# Substitutions in a minibinder against a MIP18 family-like protein

The target is a MIP18 family-like domain-containing protein from Rhodobacterales.

Target sequence: MTDSDAPVEGTPLIKPSSTDHPLHEAIVEACRSVYDPEIPVNIYDLGLIYTIDINEENAVHVIMSLTAPGCPVAGEMPGWVADAIEPLPGVKQVDVDLAWEPPWGMEMMSDEARLELGFM

Starting binder sequence: SNRALRIRFIYGLFKGLRKDVLKATMEHMRKHGGKKISSEMAKEINKVFMDFLVDALENVEKLSEKELEKRRDEAREKLKAIFKKYQ

The two are predicted to dock like this:
């Protein structure tokens, strides 16, 4: 087991991600700027961001999920994420796709999110 | 490195703003019978967060901690205005 329980603070990135890339932390924070209207927590700490992939040319590919099937903002959320990442210094291109597997669940929230909601 | 420490300071200020919004959102929902905030309100909040983060990171080597705290306070005031607008 590694020294870290998670690849980056604000887990869960449940799939392999470009955690060593210089832009990784900034992209995580940009995802934290996106507020979920269903559960009042940012989408990164909710565990909705499954993968952040960044190549050597600073093109960013994000794979994410949604909190509920048929969410009224389902068509908008990938755009909100792209809009948050695109203006970051150094980012060249952003593509955001929805994941069908695994389905999101409450267990994917970070410990920080649970604390902020008063669960802990 | 000095750059890394400055970036962590920015992220700390941003975390404070997110905590402010969480508290204000919970109060908003309580006042409105548990009704969620609107998509329009969420977009306004997201813009304030994004503007703070991008501006701070673009200027990470130019802004002092005091100047960054001023930017955080300005963002805080914008967030308060949003919650007043939708109260």
């Amino acid at each position: 087991m590694t020294d870290s329980d998670a690849p980056v603070e604000g887990t869960p990135l449940i799939k392999p991600s470009s955690t060593d890339h210089p832009l990784h932390e900034a992209i995580v924070e940009a995802c934290r700027s996106v507020y979920d209207p269903e559960i009042p927590v940012n989408i990164y700490d909710l565990g909705l961001i499954y993968t952040i992939d960044i190549n050597e040319e600073n093109a960013v590919h994000v794979i994410m999920s949604l909190t509920a099937p048929g969410c009224p903002v389902a068509g908008e959320m990938p755009g909100w994420v792209a809009d948050a990442i695109e203006p970051l210094p150094g980012v060249k291109q952003v593509d955001v796709d929805l994941a069908w597997e695994p389905p999101w669940g409450m267990e994917m929230m970070s410990d920080e999110a649970r604390l902020e909601l008063g669960f802990m | 490195s000095n750059r890394a420490l400055r970036i962590r300071f920015i992220y700390g200020l941003f975390k404070g703003l997110r905590k402010d919004v969480l508290k204000a959102t919970m109060e908003h929902m309580r006042k409105h019978g548990g009704k969620k905030i609107s998509s329009e309100m969420a977009k306004e909040i997201n813009k304030v967060f994004m503007d703070f983060l991008v501006d701070a990171l673009e200027n990470v080597e130019k802004l002092s901690e005091k100047e960054l705290e001023k930017r955080r306070d300005e963002a805080r005031e914008k967030l308060k205005a949003i919650f007043k607008k939708y109260q």

All structures and binding effects described here come from computation rather than measurement.

## Step 1: M50→A

Binder M50, in helix 2, rests against target A84 and P87. The prediction for M50→A is a large reduction in binding relative to the starting design, which is retained. The variant cannot be placed reliably on the target, possibly because alanine is too short to supply methionine's nonpolar contacts.

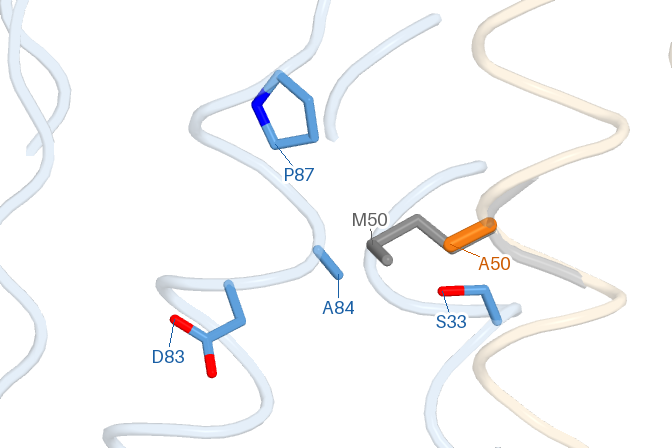
M50→A overlaid on the earlier design's pose, with the old side chain in gray, the new one in orange, and target S33, D83, A84 and P87 in blue. Dashes in these pictures mark polar contacts in a single prediction; the description keeps to bonds found in a majority of the models.

## Step 2: L22→T and M50→A

Binder L22, in helix 1, contacts target P40 and E116, while binder M50 meets target A84 and P87. Introducing both substitutions raises the predicted affinity, and the pair is carried forward as the best design so far.

Binder T22 still touches target E116 and adds a hydrogen bond to the backbone of target P40. Binder A50 only grazes target S33, and binder L57 gains contact with target P89. Since M50→A alone is unfavorable, the benefit probably comes from threonine, whose hydroxyl offers an anchor that leucine cannot.

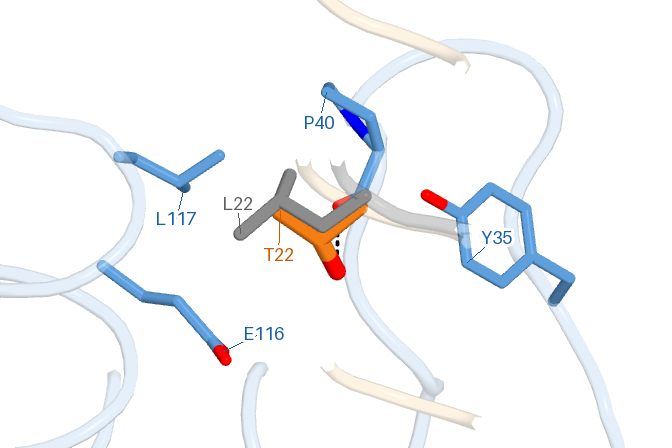
L22→T beside target Y35, P40, E116 and L117.

## Step 3: E58→W

Binder E58, in helix 2, lies against target P89. E58→W rates as a major setback for predicted binding and is not kept. No dependable binding mode emerges, and the bulky indole may be a poor match for this target loop.

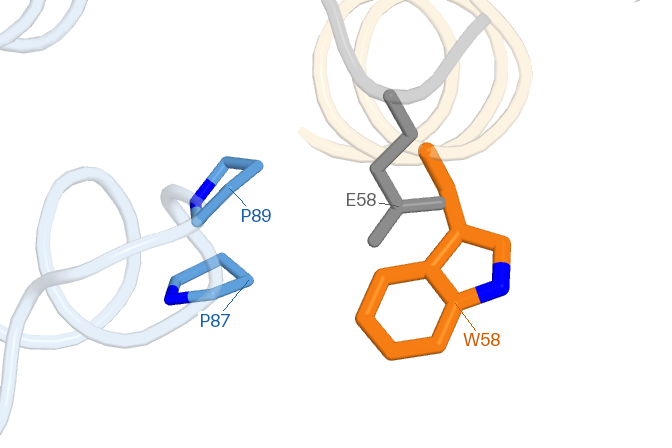
E58→W with target P87 and P89.

## Step 4: S39→T

Binder S39, in helix 2, touches target W80. Given S39→T, binding is expected to be essentially unaltered, and serine stays. Threonine contacts target V73 as well as W80, but its extra methyl group apparently adds little.

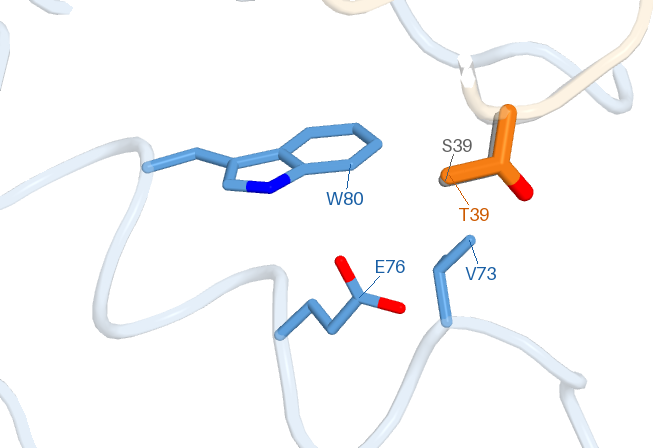
S39→T near target V73, E76 and W80.

## Step 5: Y11→R

Binder Y11, in helix 1, lies along target E25 and E29. The computed effect of Y11→R is sharply reduced binding, so tyrosine is retained. The variant has no well-defined placement. Although arginine could complement these glutamates, the flat aromatic ring may suit the target helix better than a flexible cation does.

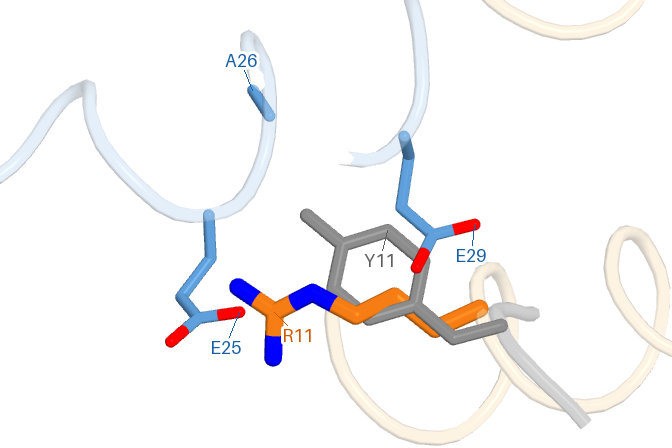
Y11→R alongside target E25, A26 and E29.

## Step 6: K15→Y

Binder K15, in helix 1, forms a salt bridge with target E112. Introducing K15→Y greatly lowers the predicted affinity, and the substitution is dropped. The complex is too uncertain to assign contacts, but losing the charge pair is a plausible cause.

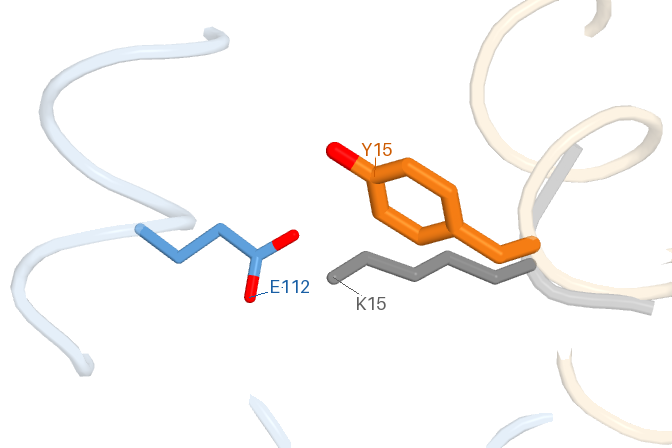
K15→Y superimposed on the earlier design's pose, with target E112.

## Step 7: K19→E

Binder K19, in helix 1, makes only marginal contact with target E112 and E116. K19→E counts as a large loss for modelled binding and is not adopted.

Binder E19 just brushes target E116. Binder A42 gains contact with target P37, but binder F14 and L57 lose target E29 and P89, respectively. Repulsion from the target's glutamates may shift the binder, since charges interact even without close packing.

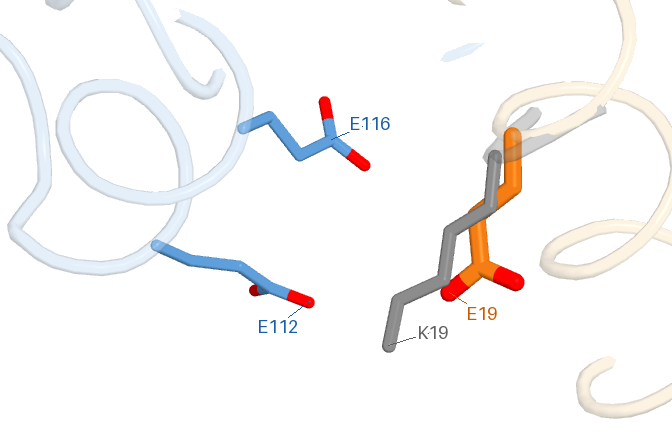
K19→E with target E112 and E116.

## Step 8: E58→M

Binder E58, the helix 2 neighbor of target P89, is here replaced by methionine. With this substitution, binding is expected to be greatly diminished, and glutamate stays. No reliable complex is obtained. Methionine is much slimmer than tryptophan, so lost charge or polarity may explain both results better than bulk does.

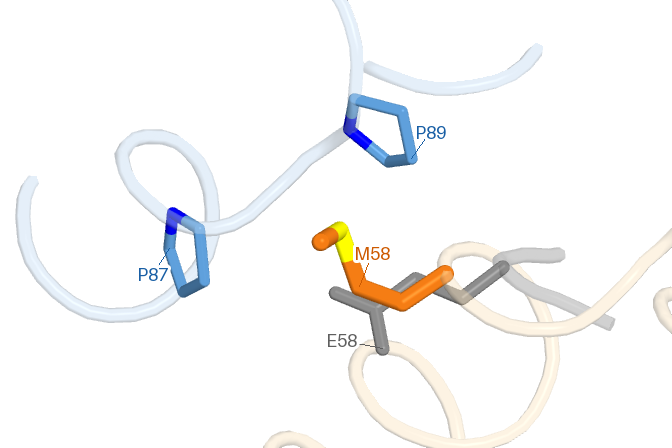
E58→M beside target P87 and P89.

## Step 9: K19→N and L53→A

Binder K19 skims target E112 and E116, while binder L53, in helix 2, sits against target E29 and A30. The prediction for the pair is much weaker binding, and neither substitution is kept. The binder's position is unresolved. Removing a positive charge near glutamates and shortening a hydrophobic side chain could each contribute, but their effects cannot be separated.

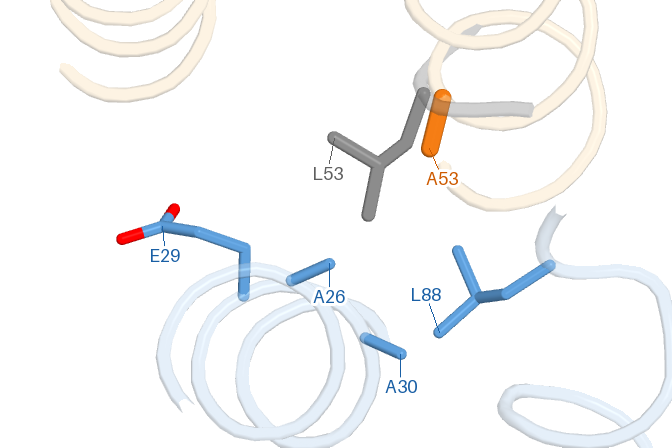
L53→A overlaid on the earlier design's pose, with target A26, E29, A30 and L88.

## Step 10: F14→K and E58→D

Binder F14, in helix 1, covers target E29, R32 and S33, and binder E58 contacts target P89. Introducing both substitutions lowers the computed affinity steeply, so both are set aside. The variant lacks a trustworthy placement. Lysine would replace aromatic packing with a like charge near target R32, and aspartate shortens the reach toward target P89. Either or both could be responsible.

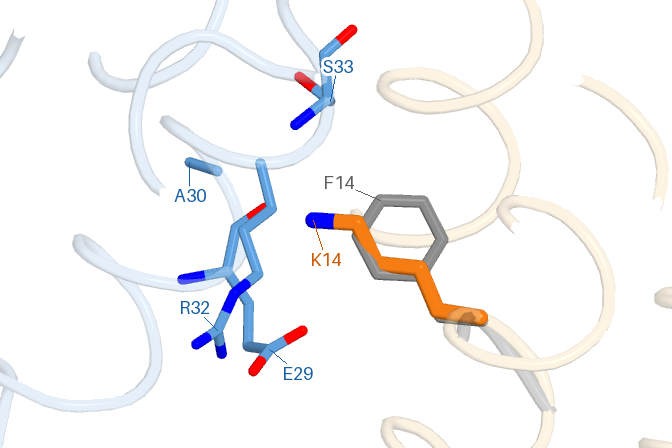
F14→K superimposed on the earlier design's pose, with target E29, A30, R32 and S33.

## Step 11: T25→M

Binder T25, in helix 1, hydrogen-bonds to target Y35 and touches both that residue and target P40. T25→M rates as a large gain for predicted binding, and the variant becomes the best design so far.

Methionine gives up the hydrogen bond but keeps both packing partners. Binder R18 gains packing and a backbone hydrogen bond with target Y35, and binder M29 reaches target E38. The longer, flexible nonpolar side chain probably fits the tyrosine and proline rings better, letting helix 1 settle against this loop.

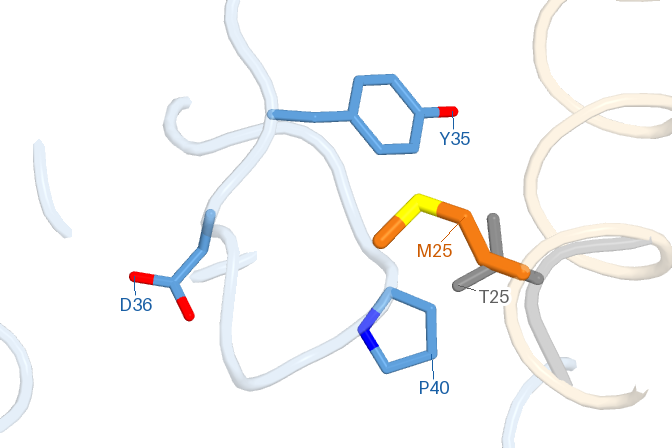
T25→M near target Y35, D36 and P40.

## Step 12: L53→Y

Binder L53 contacts the target helix at E29 and A30. Given L53→Y, expected binding falls far below that of the best design so far, and leucine is retained.

Tyrosine keeps both contacts, reaches target L88 and hydrogen-bonds to the backbone of target A26, but binder E58 loses target P89. The larger ring may displace helix 2 at a cost that outweighs its new contacts.

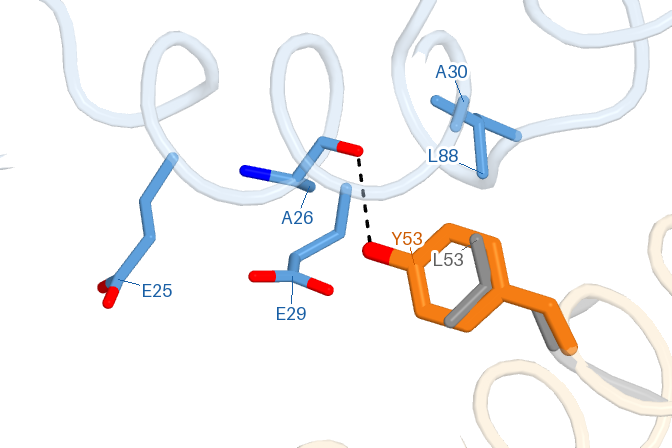
L53→Y among target E25, A26, E29, A30 and L88.

## Step 13: V54→E

Binder V54, in helix 2, rests on target P87. The predicted effect of V54→E is a severe reduction in binding, so valine stays. No convincing binding mode is found, perhaps because a carboxylate against proline would shed water without gaining a polar partner.

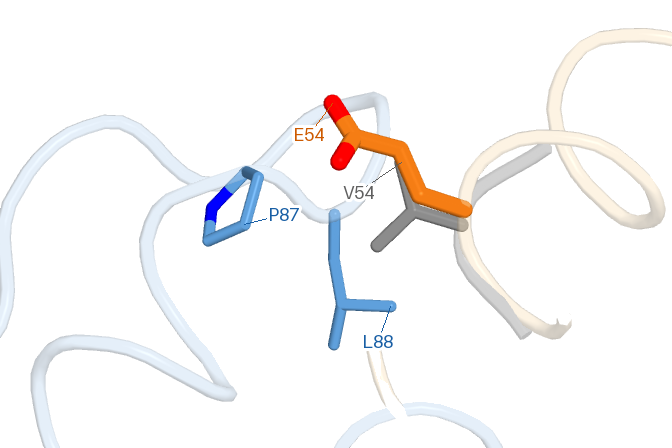
V54→E overlaid on the earlier design's pose, with target P87 and L88.

## Step 14: E58→R

Binder E58 still lies against target P89. Introducing E58→R leaves the predicted affinity about the same, and the substitution is not carried forward. Arginine preserves that contact and hydrogen-bonds to the backbone of target P87. Taken with the tryptophan and methionine variants, this suggests a preference for a long, hydrophilic side chain of either charge.

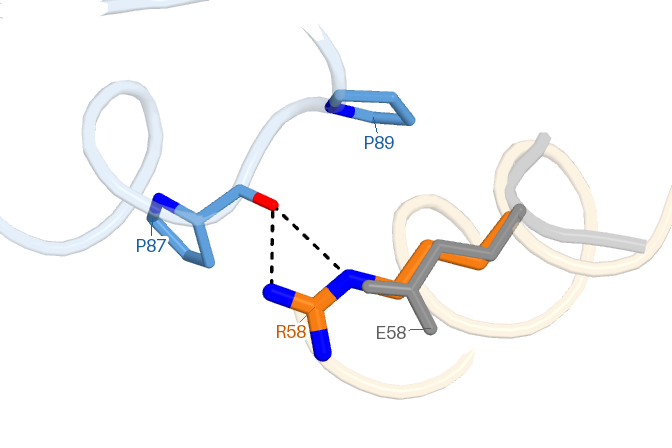
E58→R alongside target P87 and P89.

## Step 15: L53→K

Binder L53 supplies nonpolar contact with target E29 and A30. L53→K counts as a heavy loss for computed binding and is discarded. The variant cannot be positioned with confidence. Despite the nearby target glutamate, this site probably favors leucine's compact hydrophobic shape over a partly buried charge.

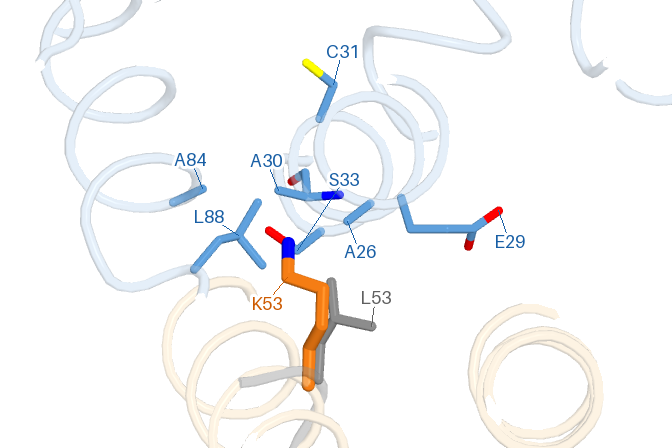
L53→K superimposed on the earlier design's pose, with target A26, E29, A30, C31, S33, A84 and L88.

## Step 16: T22→L

In the best design so far, binder T22 hydrogen-bonds to target Y35 and to the backbone of target P40. With leucine restored, binding is expected to be much diminished, so threonine remains.

Leucine touches target E116 and makes neither bond. Binder R18 also loses its packing and backbone hydrogen bond with target Y35, and binder M29 loses target E38. This isolated reversal supports the inference that the threonine hydroxyl holds helix 1 against the loop.

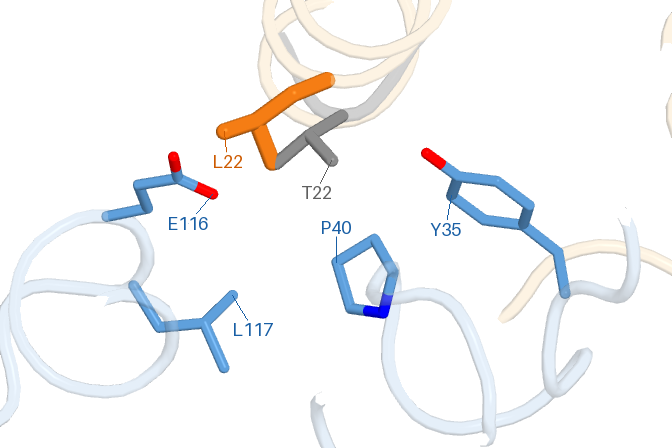
T22→L with target Y35, P40, E116 and L117.

## Step 17: I37→Y

I37, in the binder's connecting loop, rests against target P37, and their backbones share a hydrogen bond. The prediction for I37→Y is strongly reduced binding, and isoleucine is kept.

Tyrosine contacts target D36 and P37, and a bond to the backbone of target D36 replaces the original one. Binder Y11 gains a hydrogen bond to the backbone of target A26, but binder R18 and M29 lose their packing against target Y35 and E38, respectively. The ring may disturb the alignment of the two loops.

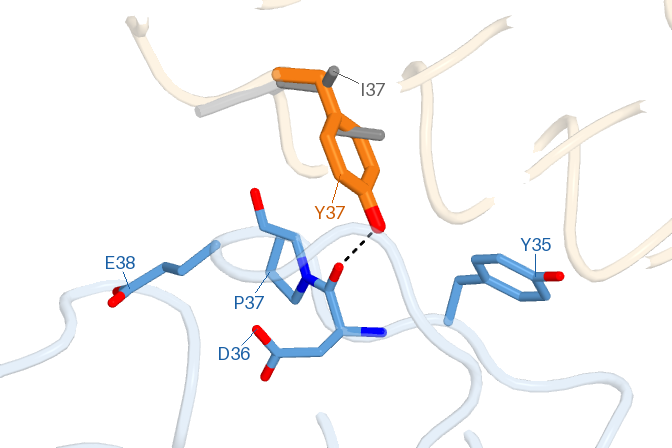
I37→Y beside target Y35, D36, P37 and E38.

## Step 18: T22→L and A50→S

Binder T22 hydrogen-bonds to the target at Y35 and the P40 backbone, while binder A50 scarcely reaches target S33. Introducing both substitutions greatly lowers the modelled affinity, and neither is adopted.

Leucine again contacts target E116, and serine only grazes target S33, D83 and A84. Binder Y11 gains a hydrogen bond to the backbone of target A26, and binder K36 a salt bridge with target E38. However, binder R18 loses its hold on target Y35, and binder M26 leaves target P40. T22→L alone could account for the decline, so serine's effect is unknown.

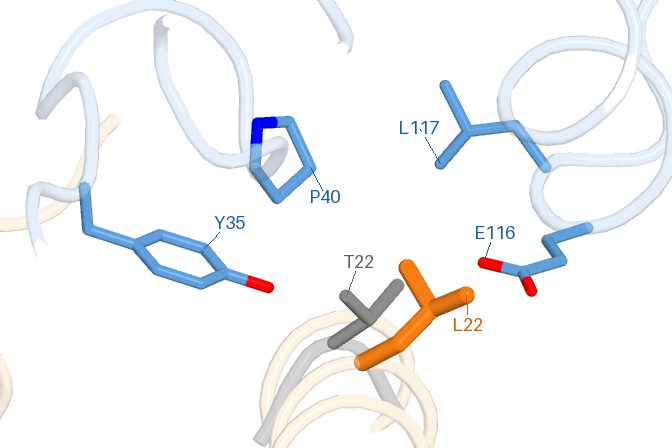
T22→L near target Y35, P40, E116 and L117.

## Step 19: F49→N

Binder F49, in helix 2, lies against target S33 and Y35. F49→N rates as a gain for predicted binding and is carried forward. Asparagine retains only the contact with target S33, and binder R18 loses its packing against target Y35. These contacts do not explain the improvement.

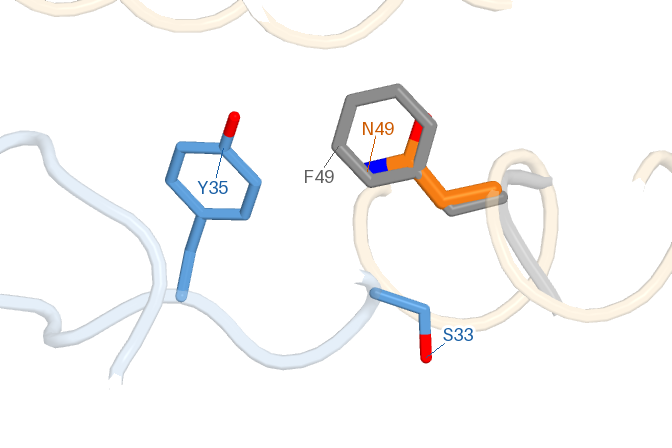
F49→N with target S33 and Y35.

## The design with L22→T, T25→M, F49→N and M50→A

The best design overall carries these four substitutions. It is predicted to bind far better than the starting design, and its interface is modelled with confidence.

Final binder sequence: SNRALRIRFIYGLFKGLRKDVTKAMMEHMRKHGGKKISSEMAKEINKVNADFLVDALENVEKLSEKELEKRRDEAREKLKAIFKKYQ

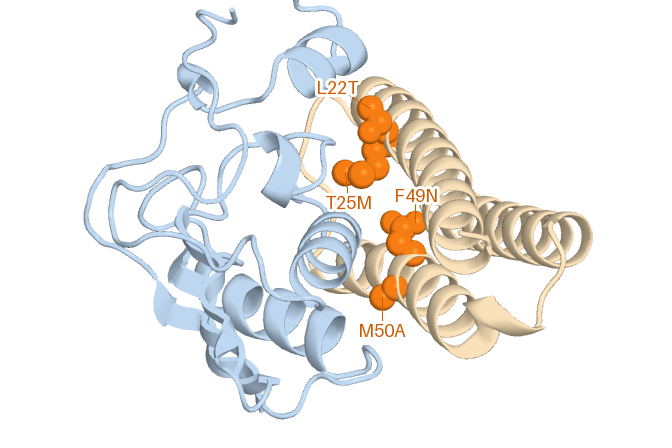
The whole final complex, with the target in pale blue, the binder in pale orange, and the side chains that differ from the start as orange spheres.

## What the predictions favor

At the target loop spanning Y35 to P40, the predictions favor a small hydrogen-bonding threonine at binder position 22 and a flexible, nonpolar methionine at position 25. They also prefer isoleucine to tyrosine at binder position 37, where the two backbones pair.

Along the target helix spanning E25 to S33, the favored design has aromatic rings at binder positions 11 and 14, although position 14 is never varied alone. Leucine is preferred at binder position 53 and asparagine over phenylalanine at 49, while alanine at 50 is accepted alongside binder T22. Near target P87 and P89, the predictions favor a nonpolar valine at binder position 54 and a long charged residue at 58. Lysines at binder positions 15 and 19 complement target E112 and E116.

The predictions argue against an acid facing that glutamate pair, a charge at binder positions 11, 53 or 54, a hydrophobic residue at 22 or 58, and a bulky ring at 37 or 53. An added hydrogen bond or contact is not enough to improve predicted binding, particularly when it costs packing elsewhere.